# Mutating a helical minibinder against ribosomal protein uS8

The surface covered by this binder consisted of a few strands and their neighbouring loops, rich in acidic and small polar side chains. It belongs to bacterial uS8, a protein of the small ribosomal subunit.

Target sequence: MVTDPIADFLTRLQNAFKADKESVEILNSAITRAIADVLLREGYIGESSKDKKGSTFTVALSYKSGRPTIVGAKRISKPSRRVYLGVRDIKPVKSGHGLLVLSTPDGIMTGKEARQKHTGGEVLFEIW

Starting binder, 66 residues: HIHLSKAEREILIPILDRIADILRRILVRAQRSGGDPRVQRILIRIIRILRRILIRLVEQLEREED

Here is the predicted structure of the unmutated complex.
């Protein structure tokens, strides 16, 4: 049983990159599919399977010049302790490298997108 | 002994990156359709070969930048 499907997603991605894999299976849920969509449009992963049935879906990993696109991840808001930021508190990730992902009333989006839409939200995780 | 110029390596890297991405897309489709696992293993091997070539090309460019 997975108590934090977001943390599980991040762990599976990191492990797959470390193992030099080309794809990874992710637990299938509305939240993991939404996160996969964000990571795809930001260039951190490739296309996923379109099958909304089943317990998992398959995500293509992305490499740039042969090197992993994701080298680290940090789960920020957890079920045991939620973390929210207002729009003014959303800061760029480490010198403009990497990506912050939030859950907002308008959906799952990046910190940059949330600032552009003038919305805060729950800070899900950071990747780099 | 094959020799590639700096300019040839710079042109080739994005092409090979794109090819690897296309093959990964095909691999994911095959994995979900329940296709022949031998085909899947061959695709994985080809993609890994491309990544090794990419890494060597990038390392050669980085050494020349020093």
């Amino acid at each position: 049983m997975v108590t934090d499907p977001i943390a599980d997603f991040l762990t599976r991605l990191q492990n797959a990159f470390k193992a030099d894999k080309e794809s990874v299976e992710i637990l299938n849920s509305a939240i993991t599919r939404a996160i996969a969509d964000v990571l795809l449009r930001e260039g951190y992963i490739g296309e996923s399977s379109k099958d909304k049935k089943g317990s998992t879906f398959t995500v293509a990993l992305s490499y740039k010049s042969g090197r992993p696109t994701i080298v680290g991840a940090k789960r920020i808001s957890k079920p045991s302790r939620r973390v929210y930021l207002g729009v003014r508190d959303i800061k760029p990730v480490k010198s403009g490298h990497g990506l912050l992902v939030l859950s907002t009333p308008d959906g799952i989006m990046t910190g940059k997108e949330a600032r552009q839409k003038h919305t805060g939200g729950e800070v899900l995780f950071e990747i780099w | 002994h094959i020799h590639l110029s700096k300019a040839e390596r710079e042109i080739l890297i994005p092409i090979l990156d794109r090819i690897a991405d296309i093959l990964r897309r095909i691999l994911v489709r095959a994995q979900r359709s329940g296709g022949d696992p031998r085909v899947q293993r061959i695709l994985i091997r080809i993609i890994r070969i491309l990544r090794r070539i990419l890494i060597r090309l990038v390392e050669q460019l980085e050494r020349e930048e020093d």

In the starting model, the binder's first helix lay across the strands and reached the loops, while its second helix met the target loops around D20 and G66. All structures and binding outcomes here were predicted, not measured. Each variant was compared with the baseline, the best design up to that point, and all mutations were in the binder.

## K6→P

The variant carrying K6→P was predicted to bind about as tightly as the baseline. Neither side chain made steady contact with the target, and lysine stayed.

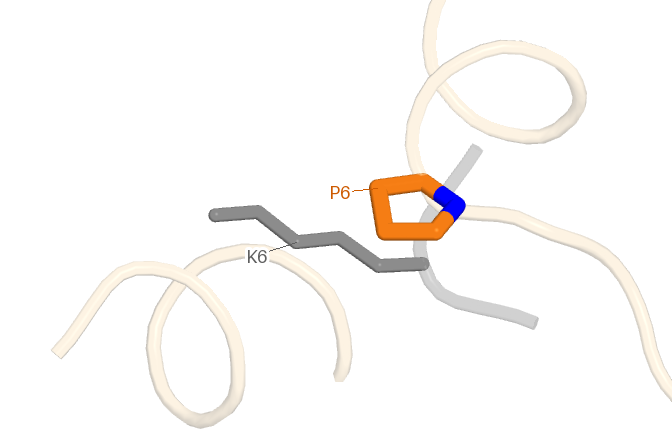
K6→P, with the old side chain gray and the new one orange; target residues, otherwise blue, are too distant to appear. These views use one predicted model apiece and draw its polar contacts as dashes; some don't hold up in repeat predictions, and the text doesn't count them.

## D17→S

With D17→S, predicted engagement was impaired. Aspartate had rested against target K64 and hydrogen-bonded to the S65 backbone. The variant could not be placed reliably, perhaps because serine lacked the reach and charge to hold that loop.

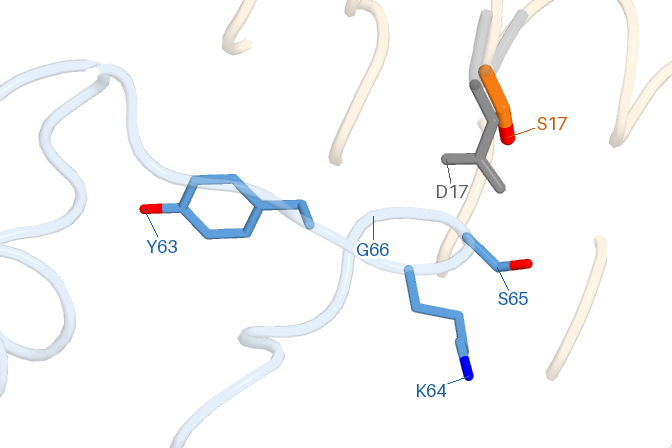
D17→S beside target Y63, K64, S65 and G66.

## L54→R

Applied to this binder, L54→R was predicted to be highly detrimental. Leucine had lain against target S65 and G66, and no dependable complex emerged with arginine. A long, charged side chain probably fitted poorly so near the loop.

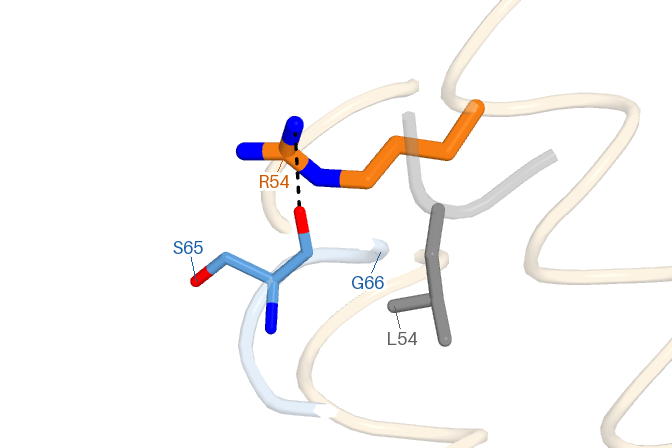
L54→R beside target S65 and G66.

## I47→Y

Checked in silico, I47→Y looked like a large downgrade. Isoleucine had packed against target E22. The bulkier ring may have crowded that spot, though the variant's placement was uncertain.

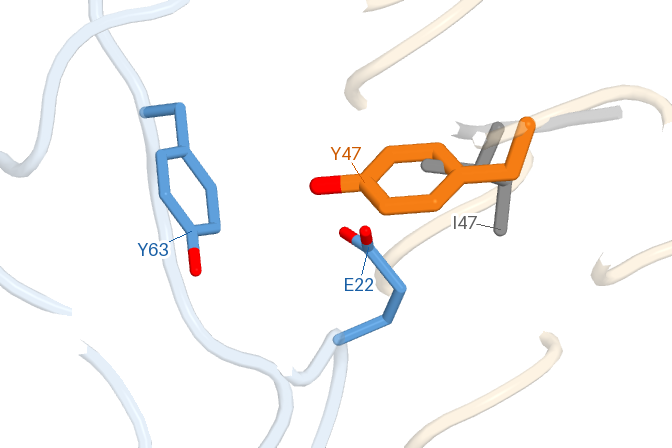
I47→Y near target E22 and Y63, overlaid on the baseline pose.

## I47→D/R51→K

Predicted binding after I47→D/R51→K deteriorated sharply, leaving no reliable arrangement. Binder I47 had touched target E22, while R51 formed salt bridges with target D20 and E22 and leaned on Y63 and G66. Acid repulsion or loss of arginine's broad charged tip could have been responsible.

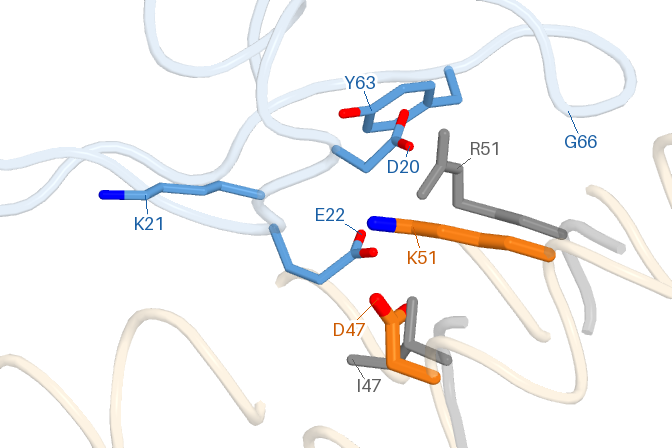
I47→D/R51→K near target D20, E22, Y63 and G66, overlaid on the baseline pose.

## D21→S

The D21→S variant was modelled as binding about as tightly as the baseline and was not kept. Aspartate had only grazed target S62 and Y63. Serine made no lasting contact, although binder D17 gained a hydrogen bond to target S65.

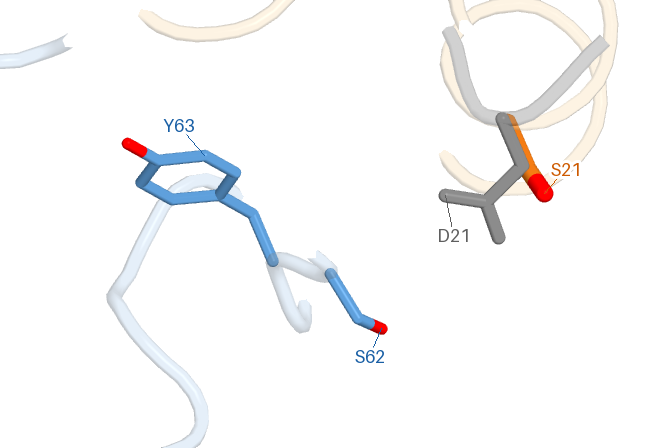
D21→S beside target S62 and Y63.

## R48→K

When the binder took on R48→K, its predicted engagement was enhanced. Lysine kept the hydrogen bond to the target's D20 backbone and added salt bridges to D20 and E22. The shorter side chain apparently placed the same charge better between the two acids. This became the baseline.

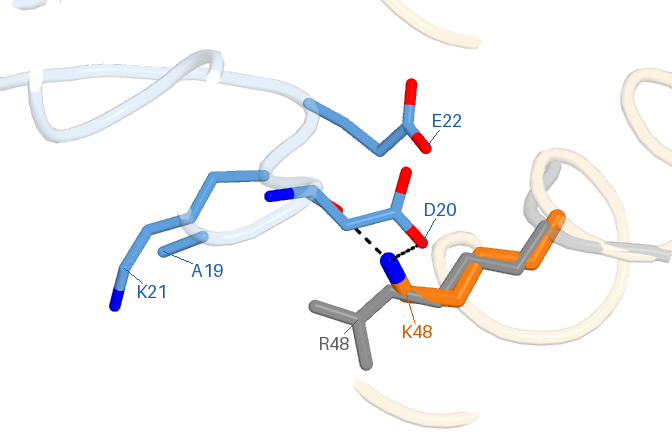
R48→K beside target A19, D20, K21 and E22.

## R24→P

R24→P was predicted to harm binding severely, and the complex became uncertain. Arginine had paired with target E22 and packed against Y63. Proline removed that charge and, lacking a backbone amide hydrogen, probably disturbed the first helix too.

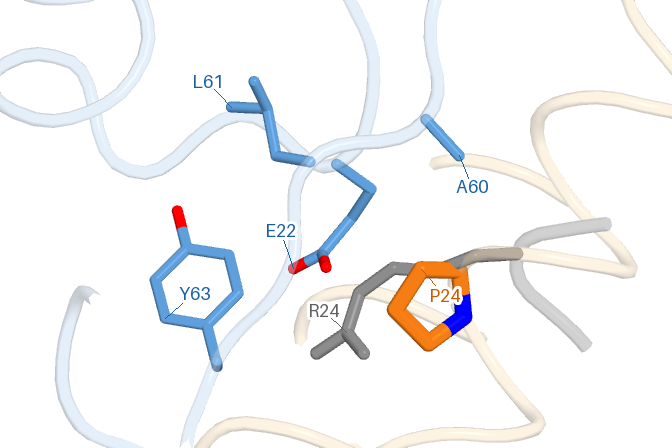
R24→P near target E22, A60, L61 and Y63, overlaid on the baseline pose.

## L54→A

In silico, L54→A looked like an upgrade. Alanine still touched target S65 but gave up G66. Elsewhere, binder I13 gained contact with target S65, and binder D17 a hydrogen bond to the target's G66 backbone. The smaller side chain may have let the loop settle closer. It was carried forward with K48.

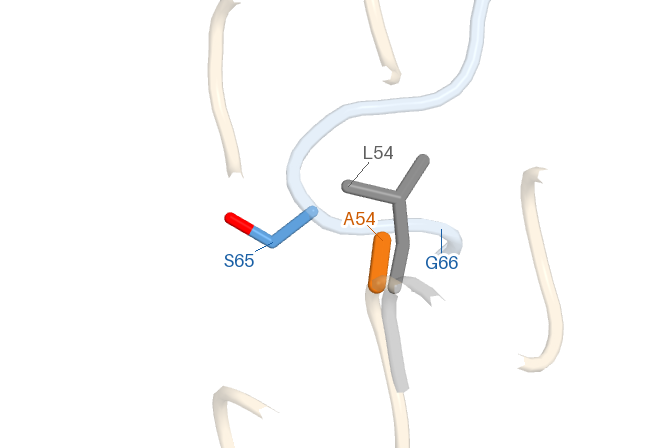
L54→A beside target S65 and G66.

## D17→Y/E62→Y

Modelled binding after D17→Y/E62→Y fell steeply, with no trustworthy pose. Binder D17 had hydrogen-bonded to the target backbone at S65 and G66, and binder E62 had paired with target R67. Both acids gave way to large neutral rings, so neither mutation could be blamed alone.

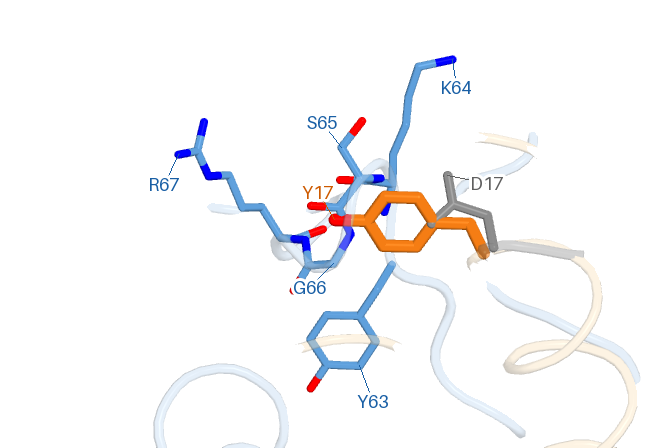
D17→Y near target K64, S65, G66 and R67, overlaid on the baseline pose.

## V28→R/K48→P

The V28→R/K48→P variant was predicted to be a far looser binder and could not be positioned confidently. Valine had sat on target S49, T58 and A60, where arginine may have been too large. Proline removed the lysine that bridged target D20 and E22 and may also have bent the second helix.

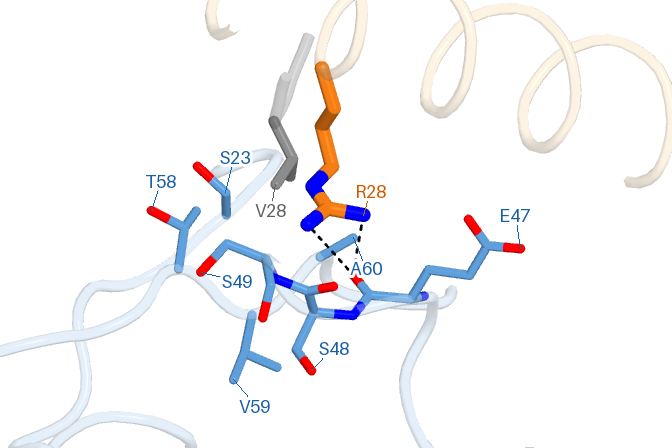
V28→R beside target E47, S49, T58 and A60.

## A54→S

With A54→S, expected engagement was greatly impaired, and no convincing pose remained. Alanine's methyl group had met target S65. A hydroxyl could be costly to bury there, and serine favors helices less, so small size alone seemed insufficient.

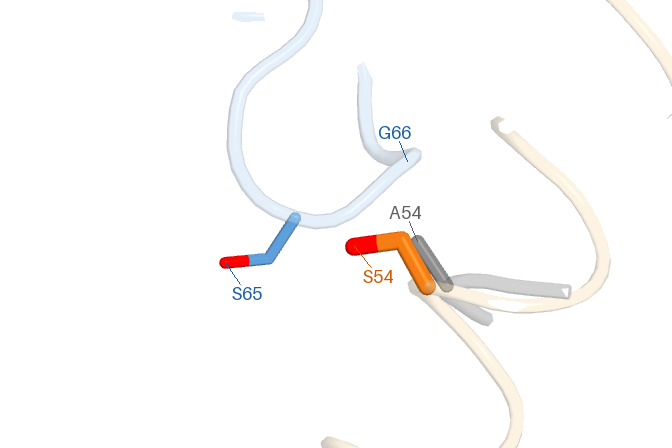
A54→S beside target S65 and G66.

## R51→M/E59→I

Applied together, R51→M/E59→I were predicted to be strongly detrimental, leaving the placement unresolved. Arginine had bridged target D20 and E22 and hydrogen-bonded to the G66 backbone, whereas binder E59 only brushed target R67. Losing arginine seemed the likelier cause, but no variant isolated it.

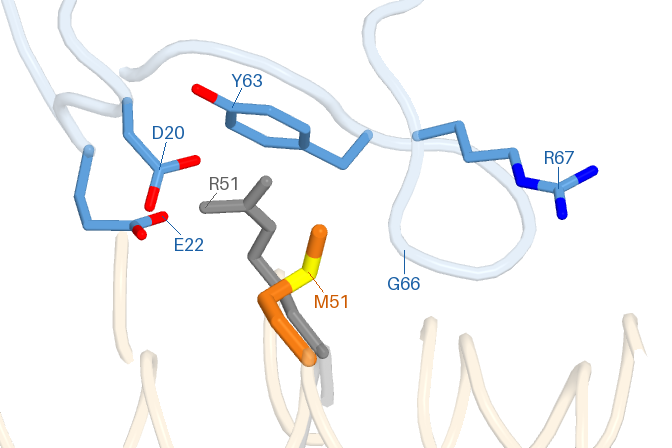
R51→M near target D20, E22, Y63 and G66, overlaid on the baseline pose.

## R32→K/A54→S

Checked computationally, R32→K/A54→S looked like a major downgrade, without a dependable complex. Arginine had packed against target S49 and T58 and hydrogen-bonded to T56, while alanine touched target S65. Since A54→S had been very damaging alone, the effect of lysine remained unknown.

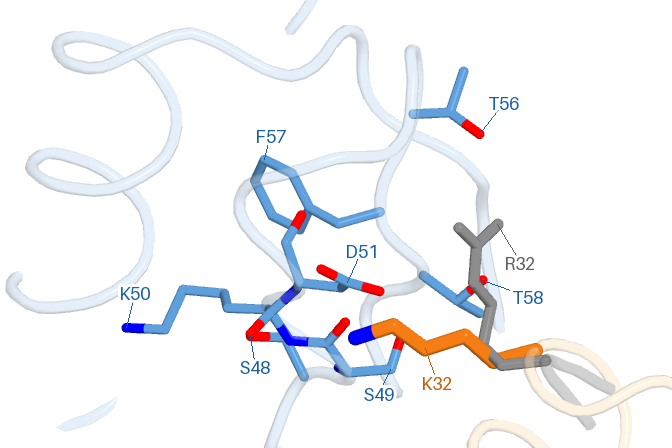
R32→K near target S49, D51, T56 and T58, overlaid on the baseline pose.

## V28→S

Predicted binding after V28→S deteriorated greatly. Valine's packing against target S49, T58 and A60 gave way to a glancing contact with E47. This patch of strand appeared to need a nonpolar side chain to cover it.

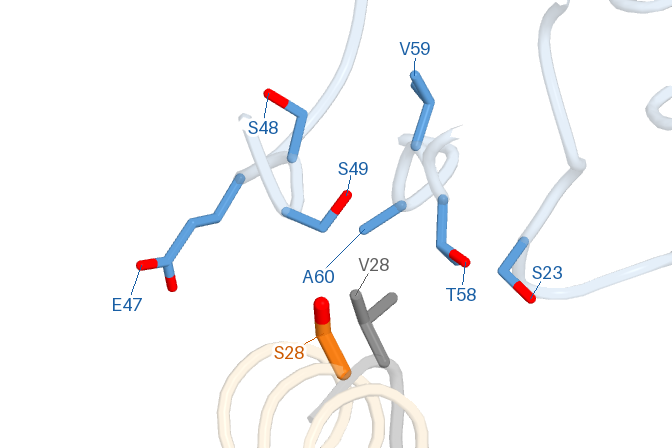
V28→S beside target E47, S49, T58 and A60.

## L27→Q/K48→M

The L27→Q/K48→M variant was computed to bind far more loosely, with no settled pose. Leucine had only skimmed target E22, but lysine had formed salt bridges with both D20 and E22. Neutral methionine could not replace those, though polar glutamine may also have contributed.

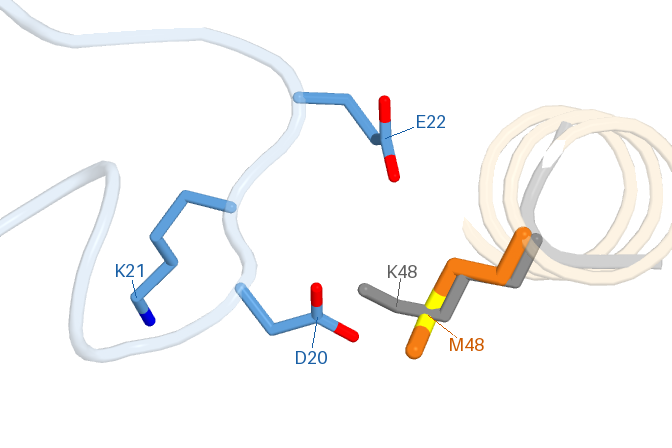
K48→M near target D20, K21 and E22, overlaid on the baseline pose.

## I55→W

When the binder took on I55→W, modelled engagement was impaired. Isoleucine had rested on target G66, whereas tryptophan lay against R67. Binder D17 and R51 both lost hydrogen bonds to the target's G66 backbone, suggesting that the rigid ring shifted the fit.

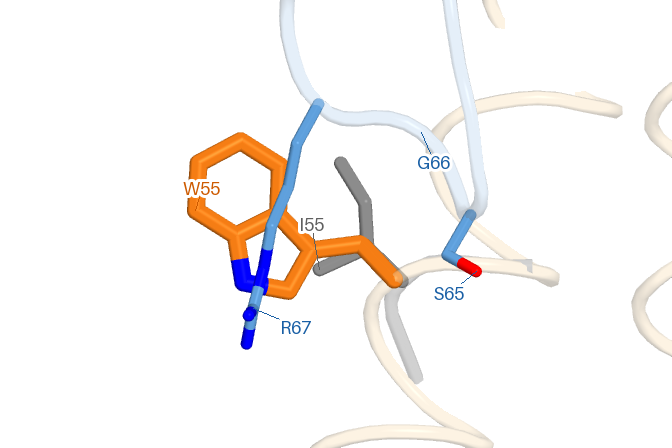
I55→W beside target S65, G66 and R67.

## V28→L

V28→L was predicted to be detrimental to binding. Leucine kept contact with target T58 but traded S49 and A60 for E47 and S48. Hydrophobicity alone was apparently not enough, and valine's compact shape seemed to fit better.

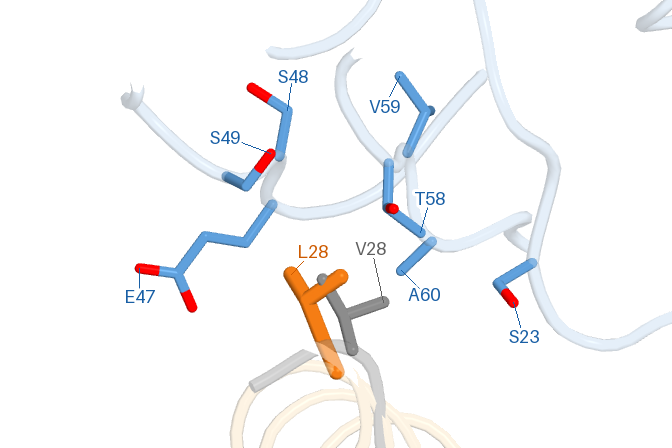
V28→L beside target E47, S48, S49, T58 and A60.

## I55→R/E65→A

Checked in silico, I55→R/E65→A looked like an upgrade and was kept. Arginine preserved the packing against target G66 and hydrogen-bonded to its backbone, while binder position 65 made no steady contact before or after. Binder L27 and V58 gained packing against target E22 and S65, respectively, and binder R51 moved its backbone hydrogen bond from target G66 to D20. Binder D17 and R24 lost bonds to the target backbone at G66 and L61. Arginine offered the more direct explanation, but alanine might have steadied the helix, and neither was tried alone.

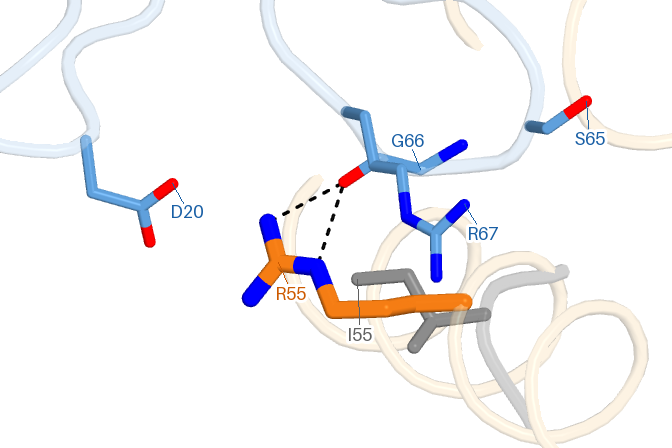
I55→R beside target D20, S65, G66 and R67.

## The resulting design

The best design combined R48→K/L54→A/I55→R/E65→A. It was predicted to bind far better than the start, with a confidently modelled interface.

Final sequence: HIHLSKAEREILIPILDRIADILRRILVRAQRSGGDPRVQRILIRIIKILRRIARRLVEQLEREAD

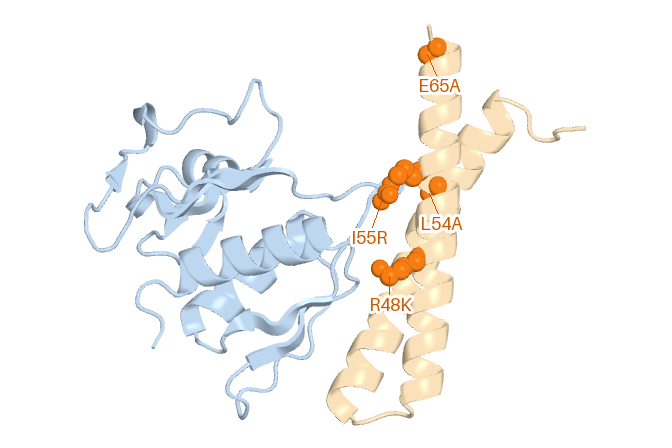
The final complex, with the target pale blue, the binder pale orange and the mutated side chains as orange spheres.

## What this target wants from a binder

The predictions favored positive charge facing target D20 and E22, supplied by binder R24, K48 and R51, with lysine preferred to arginine at 48. Next to them, binder I47 fared much better than tyrosine.

Along the target loop from K64 to R67, they favored aspartate at binder position 17 and a small nonpolar alanine at 54. The best design also offered R55 to the loop's backbone and E62 to target R67. On the strands, compact binder V28 suited target T58 and A60, flanked by polar contacts from binder R25, Q31 and R32.

The models argued against serine at binder positions 17, 28 and 54, leucine at 28, arginine at 54, tryptophan at 55 and proline within the contacting stretches of helix. Every variant that removed a positive charge facing the target's acidic pair also fared poorly, while the mutations at peripheral binder positions 6 and 21 made little predicted difference.